Mutations in a minibinder designed against YvyF

The target was the flagellar operon protein YvyF from Eubacteriales.

Target sequence: MPEVRNCHRCKKIFMYVTGPQICDACKKIEEQEFERVRTFVRDFPGATIQEVSRETEVSANLIYRFLKEGRLEVAESSPIALQCENCGVRIKSGRFCVSCSKKLASDMISAGRTLKESFRDRDGNETGPREGGLRYIHGTKKD

Starting binder sequence: SEEEEDARNFRDLKALYDEIAETFRDIERLLRRNPSGEDGRALRDYLRKFRFMLEIIEGALEEFRRRKARHEAARAAQ

All structures and binding outcomes here were computed by a model, and none was measured.

1. L30Q+D39S+F50M ranked about the same as the starting design, which remained the parent sequence. Gln30, on the binder's first helix, only grazed target Lys116 and Phe119, where leucine had rested. On the second helix, Ser39 stayed against target Phe119 but replaced a salt bridge to Arg122 with a hydrogen bond, and Met50 met target Met108 as phenylalanine had. Together, these substitutions appeared to be tolerated.

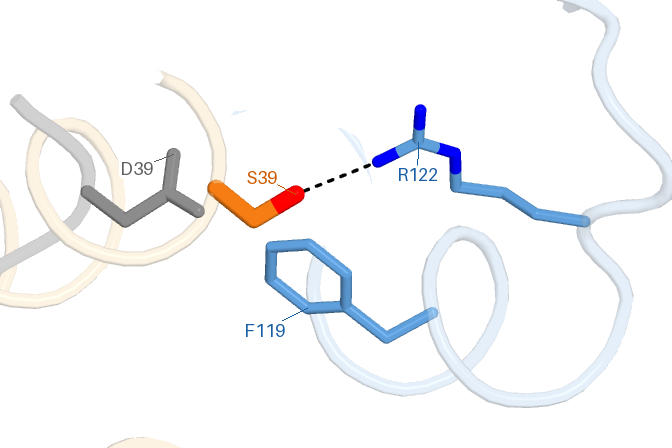
D39S beside target Phe119 and Arg122, with the old side chain in gray, the new one in orange and target residues in blue. In every panel, a dashed line is a polar contact in that particular model; the text counts only contacts that most of the models share.

2. F52Y was predicted to be harmless, but no help, and was not kept. Binder Phe52 had only brushed target Arg95 and Phe96, whereas tyrosine lay against Arg95 and hydrogen-bonded to it. Such a bond may do little more than replace the ones both partners make with water.

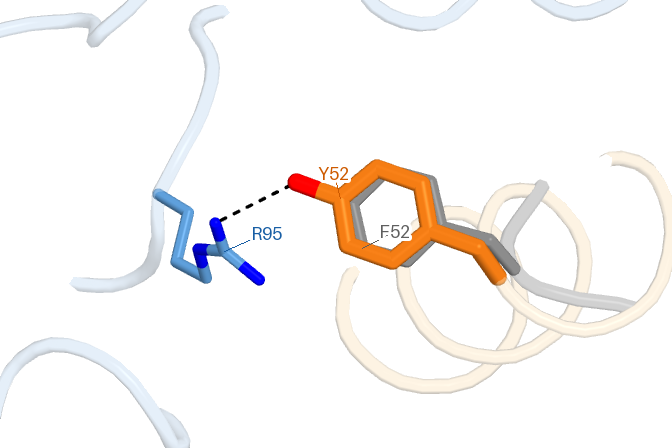
F52Y near target Arg95, with the old binder laid onto the new pose.

3. D26A left predicted binding about where it was, and the parent sequence stood. Alanine on the first helix still touched target Lys116 but could not form the aspartate's salt bridge, suggesting that this charge pair contributed little.

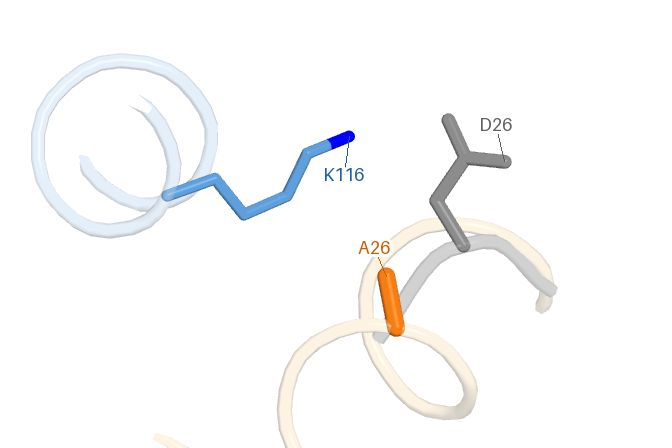
D26A next to target Lys116.

4. N9K+I27Y+F52Q was predicted to bind far more weakly. The complex could not be modelled reliably, so only the old contacts offered clues. Binder Asn9 had hydrogen-bonded to target Lys102, which might repel a lysine, and binder Ile27 had fitted against target Leu115 and Lys116, where tyrosine might be too bulky. Binder Phe52 had made little contact. No mutation could be blamed individually.

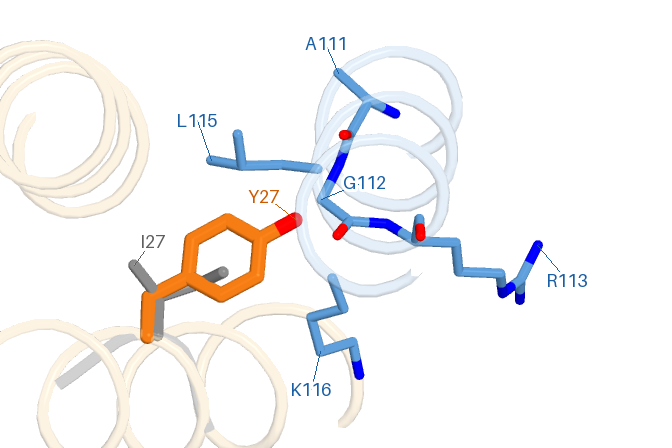
I27Y among target Ala111, Gly112, Leu115 and Lys116, with the variant laid onto the earlier pose.

5. I27K+K49L+I56Y came out behind in the prediction. Binder Lys27 gave up target Leu115 and hydrogen-bonded to the Gly112 backbone. The pose shifted, and binder Asp26 and Leu30 lost target Lys116. Meanwhile, binder Leu49 reached target Ile137, and binder Tyr56 bonded to the backbone of target Arg95 and Phe96. Putting a charge in the hydrophobic site at position 27 may have outweighed those gains.

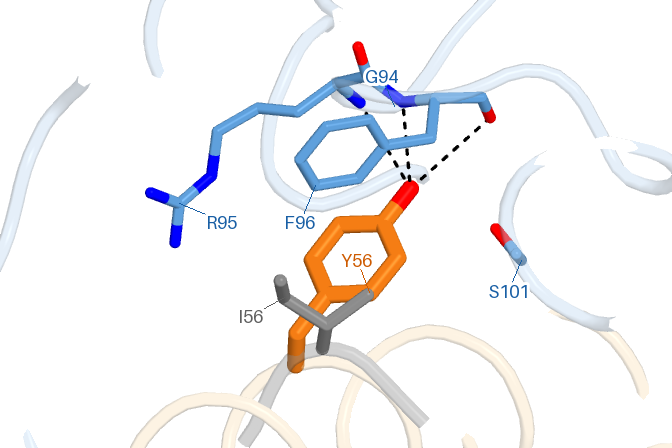
I56Y with target Gly94, Arg95, Phe96 and Ser101, the old binder laid onto the new pose.

6. L30R+I56Q+F64Y was expected to reduce affinity. Binder Arg30 stayed on target Phe119 and gained a salt bridge to Asp123. On the second helix, however, Gln56 lost the isoleucine's contact with target Phe96, and Tyr64 lost the phenylalanine's contact with target Val98. Binder Asn34 and Asp39 also came away from Phe119. The new charge pair probably could not repay the lost packing.

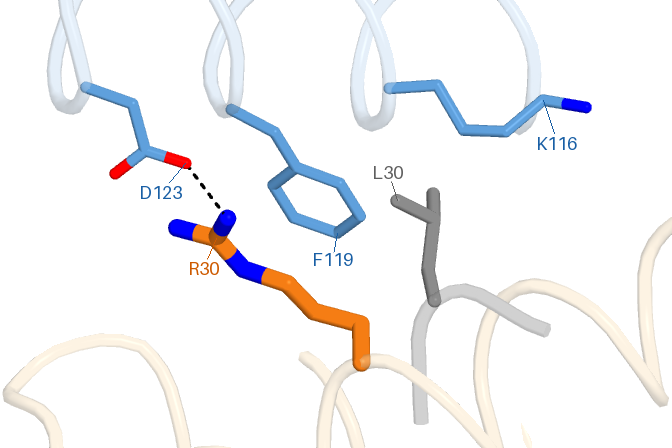
L30R with target Lys116, Phe119 and Asp123.

7. I56Y alone was predicted to bind more tightly and became the parent sequence. Like isoleucine, the tyrosine lay against target Phe96, but it also hydrogen-bonded to the backbone of Arg95 and Phe96. Loops often leave backbone groups available, which plausibly suited a ring tipped with a hydroxyl. The setback in design 5 therefore seemed to have come from I27K, K49L or both.

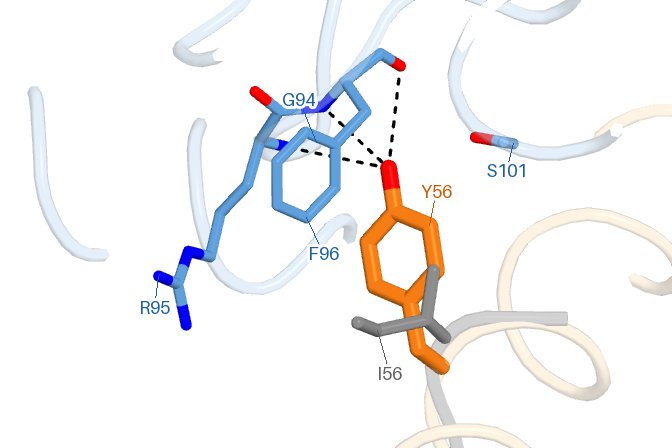
I56Y beside target Arg95, Phe96 and Ser101, with the old binder superposed on the new pose.

8. N34H+F52T+E63Y came out ahead in the prediction, and all three mutations were carried forward. In the binder's loop, His34 kept the contact with target Phe119 and added a hydrogen bond to Asp123, which also gained a salt bridge from binder Arg33. Binder Glu63 had sat close to the similarly charged target Glu73, whereas Tyr63 rested against Glu73 and Ser93. Binder Thr52 made no lasting contact. Both the relief of repulsion and the new bonds could have helped.

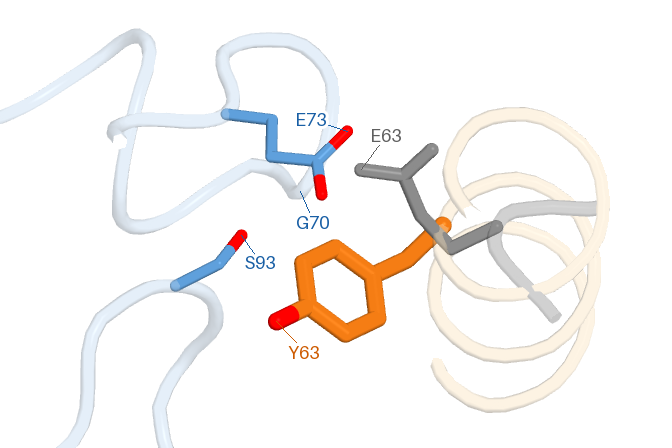
E63Y with target Gly70, Glu73 and Ser93.

9. With E38L+F50V+Y63T, the prediction hardly moved, and the parent sequence was retained. Binder position 38 stayed clear of the target, and the smaller Val50 still reached target Met108. Binder Thr63 traded the ring's contacts for a hydrogen bond to the backbone of target Gly70. Neither aromatic ring seemed essential, although new contacts between binder Tyr46 and target Met108 may have compensated.

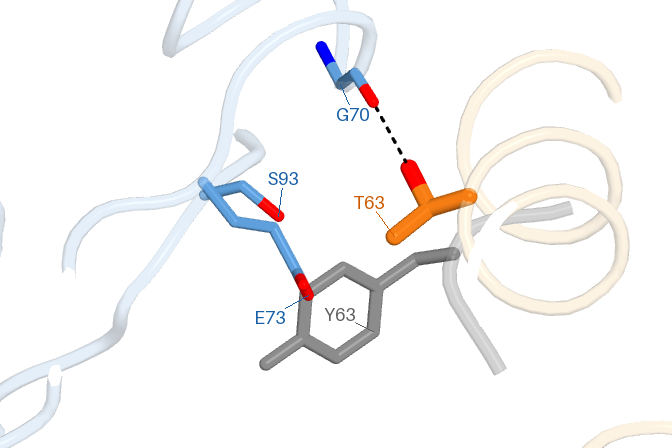
Y63T near target Gly70, Glu73 and Ser93.

10. D12N+R33G+F50Y ranked worse than the parent sequence. The first helix lost the salt bridges from Asp12 to target Lys102 and from Arg33 to target Asp123. Binder Tyr50 remained against target Met108, but the pose shifted, and binder Asn9 lost its hydrogen bond to Lys102. Lost charge pairs, a flexible glycine in a helix and a hydroxyl at a hydrophobic contact were all possible causes.

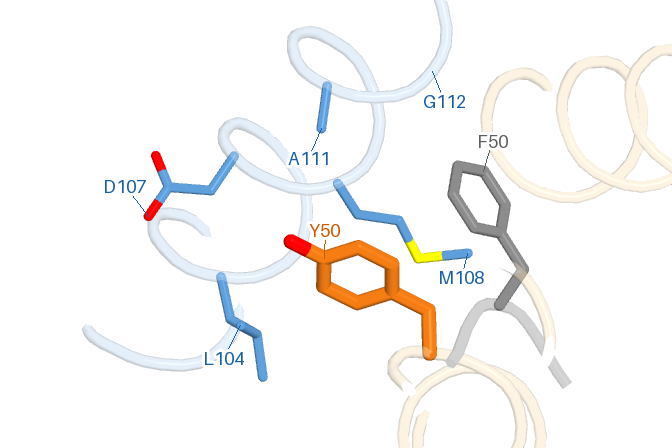
F50Y among target Leu104, Asp107, Met108 and Ala111.

11. Y56V+I57L+E62R was expected to enhance affinity and gave the next parent sequence. Binder Val56 gave up the tyrosine's hydrogen bonds but still touched target Phe96, while binder Leu57 settled against target Ala105, which isoleucine had scarcely reached. Binder Glu62 had lacked a stable partner, but Arg62 lay along target Gly70 and Arg71 and hydrogen-bonded to the Glu69 backbone. Binder Arg66 also gained a salt bridge to target Glu73. Together, these gains apparently covered any cost of losing the tyrosine.

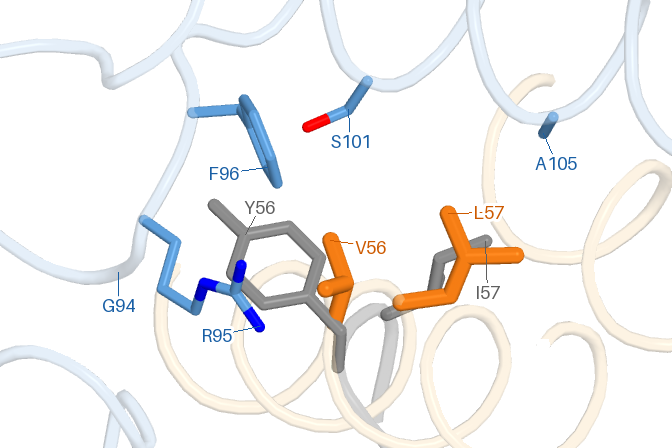
Y56V+I57L with target Arg95, Phe96, Ser101 and Ala105.

12. R66E was predicted to be harmful. On the second helix, Arg66 had hydrogen-bonded to the backbone of target Gly70 and paired with Glu73, and glutamate held on to neither. As the only mutation, it gave good reason to think that this target loop preferred a positive hydrogen-bond donor to an acid.

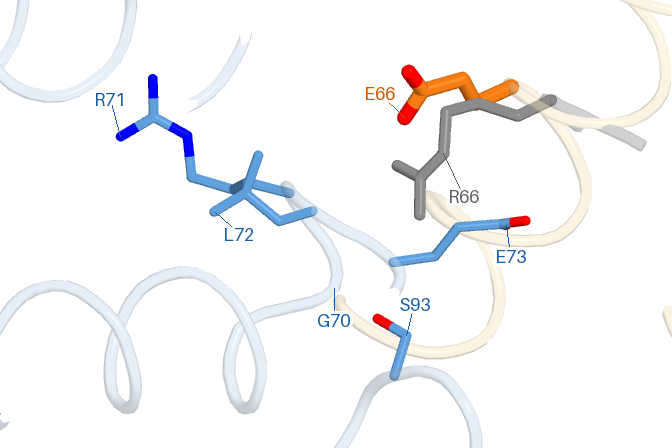
R66E facing target Gly70, Arg71, Leu72 and Glu73.

13. D12E+I20L+R62E came out far behind in the prediction. Binder Glu12 preserved the salt bridge to target Lys102, and binder Leu20 kept target Met108 and Ile109 while losing Ala105. Binder Glu62 lost the backbone bond to target Glu69 and merely skimmed Gly70 and Arg71, and binder Arg66 lost its bonds to that loop as well. The charge reversal was the likeliest cause, though it was not isolated.

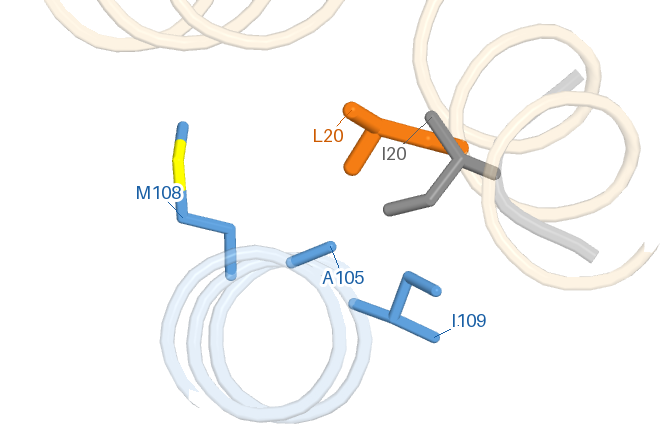
I20L against target Ala105, Met108 and Ile109.

14. R29E made no real difference to the ranking and was not adopted. Neither side chain at this position on the first helix engaged the target consistently, which probably explained why a charge reversal was tolerated here.

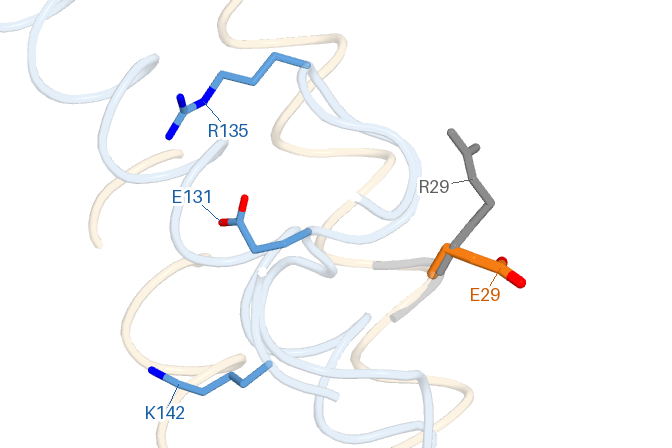
R29E shown with target Glu131, Arg135 and Lys142.

15. L30Y+R51K+Y63Q was predicted to bind more weakly. Binder Tyr30 kept target Phe119 but exchanged Lys116 for Arg122, and binder His34 and Asp39 both lost Phe119, perhaps crowded out by the larger ring. Binder Gln63 replaced the tyrosine's packing with a hydrogen bond to target Ser93, while binder Lys51 lost only a glancing contact with target Thr18. Since position 63 had accepted threonine, the disturbance around Phe119 seemed the better explanation.

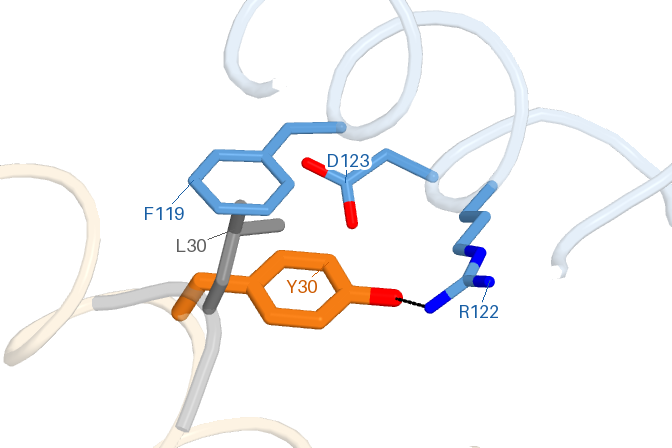
L30Y with target Phe119, Arg122 and Asp123, the old binder laid onto the new pose.

16. A15R+F50I+R62E was expected to reduce affinity sharply. Binder position 15 had no regular partner before or after. Binder Ile50 still met target Met108, although binder Met53 no longer did. Once again, Glu62 lost the bond to target Glu69, and binder Arg66 lost its bond to target Gly70. A second large drop with different companions strengthened the suspicion against R62E.

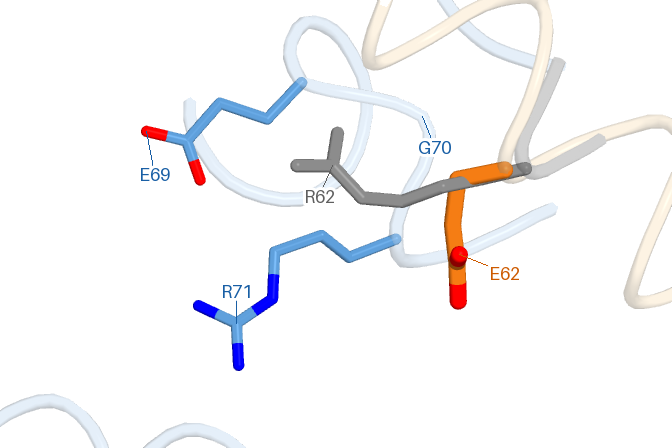
R62E beside target Glu69, Gly70 and Arg71.

17. R29M ranked level with the parent sequence, which stayed in place. Methionine, like arginine and glutamate before it, found no lasting hold on the target, consistent with binder position 29 lying outside the interface.

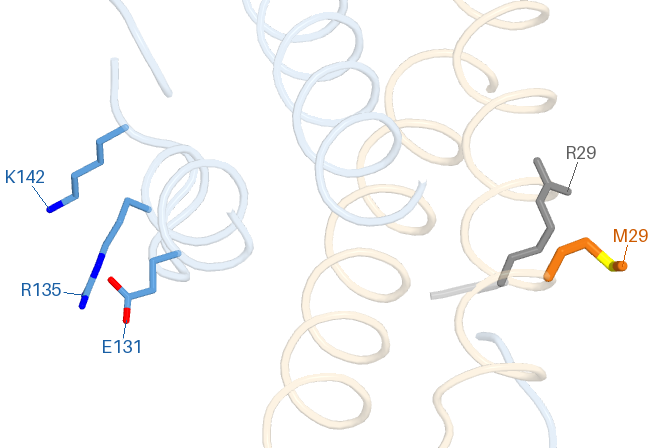
R29M shown with target Glu131, Arg135 and Lys142.

18. Y63I was predicted to be harmless, without enough benefit to be kept. Isoleucine retained the contact with target Ser93 and touched Gly70 in place of Glu73. The salt bridge to target Glu73 passed from binder Arg66 to binder Arg67, so the gains and losses may have balanced.

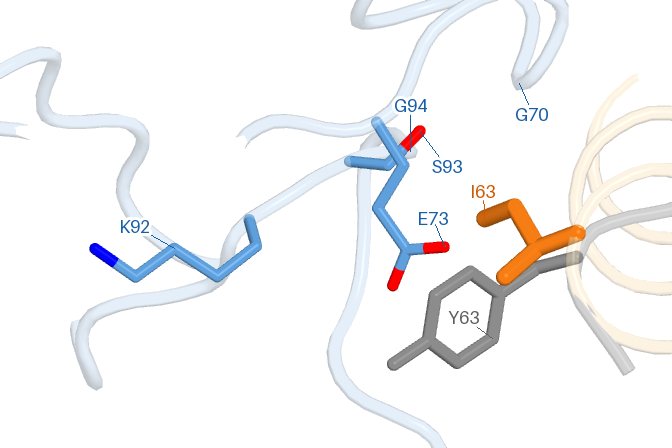
Y63I among target Gly70, Glu73, Lys92 and Ser93.

The best overall was design 11, which differed from the start by N34H+F52T+I56V+I57L+E62R+E63Y. It ranked far better than the starting design, and its interface was modelled with confidence.

Final binder sequence: SEEEEDARNFRDLKALYDEIAETFRDIERLLRRHPSGEDGRALRDYLRKFRTMLEVLEGALRYFRRRKARHEAARAAQ

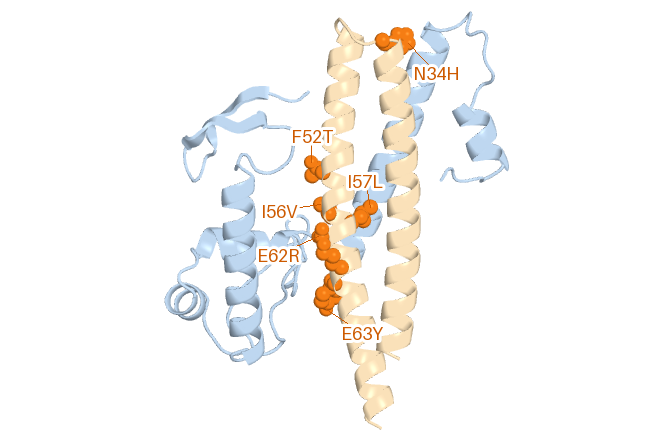
The final complex, with the target in pale blue, the binder in pale orange and side chains that differ from the start as orange spheres.

Against YvyF, the predictions favored a hydrophobic face laid along the target helix. Binder Leu16, Ile20, Phe50, Met53 and Leu57 covered the patch formed by target Ala105, Met108 and Ile109, while binder Ile27, Leu30 and Leu43 covered target Leu115 and Phe119. At the other end, binder Val56 and Phe64 met target Phe96 and Val98. Tyrosine outranked isoleucine at position 56, but valine was never tested alone. Polar contacts bordered this face, with binder Asn9 and Asp12 on target Lys102 and binder His34 on target Asp123.

Beside target residues 69 to 73, the predictions favored arginine at binder positions 62 and 66, long enough to donate hydrogen bonds to the backbone, and an uncharged residue at 63, where tyrosine, isoleucine and threonine appeared in comparably ranked designs. Glutamate was the residue to avoid in this stretch, with direct evidence at 66 and evidence from combined mutations at 62 and 63. Also disfavored, though only in combinations, were tyrosine or lysine at 27 and arginine or tyrosine at 30. There appeared to be more freedom at positions 26, 29 and 52, where adding or removing a polar group had little predicted effect.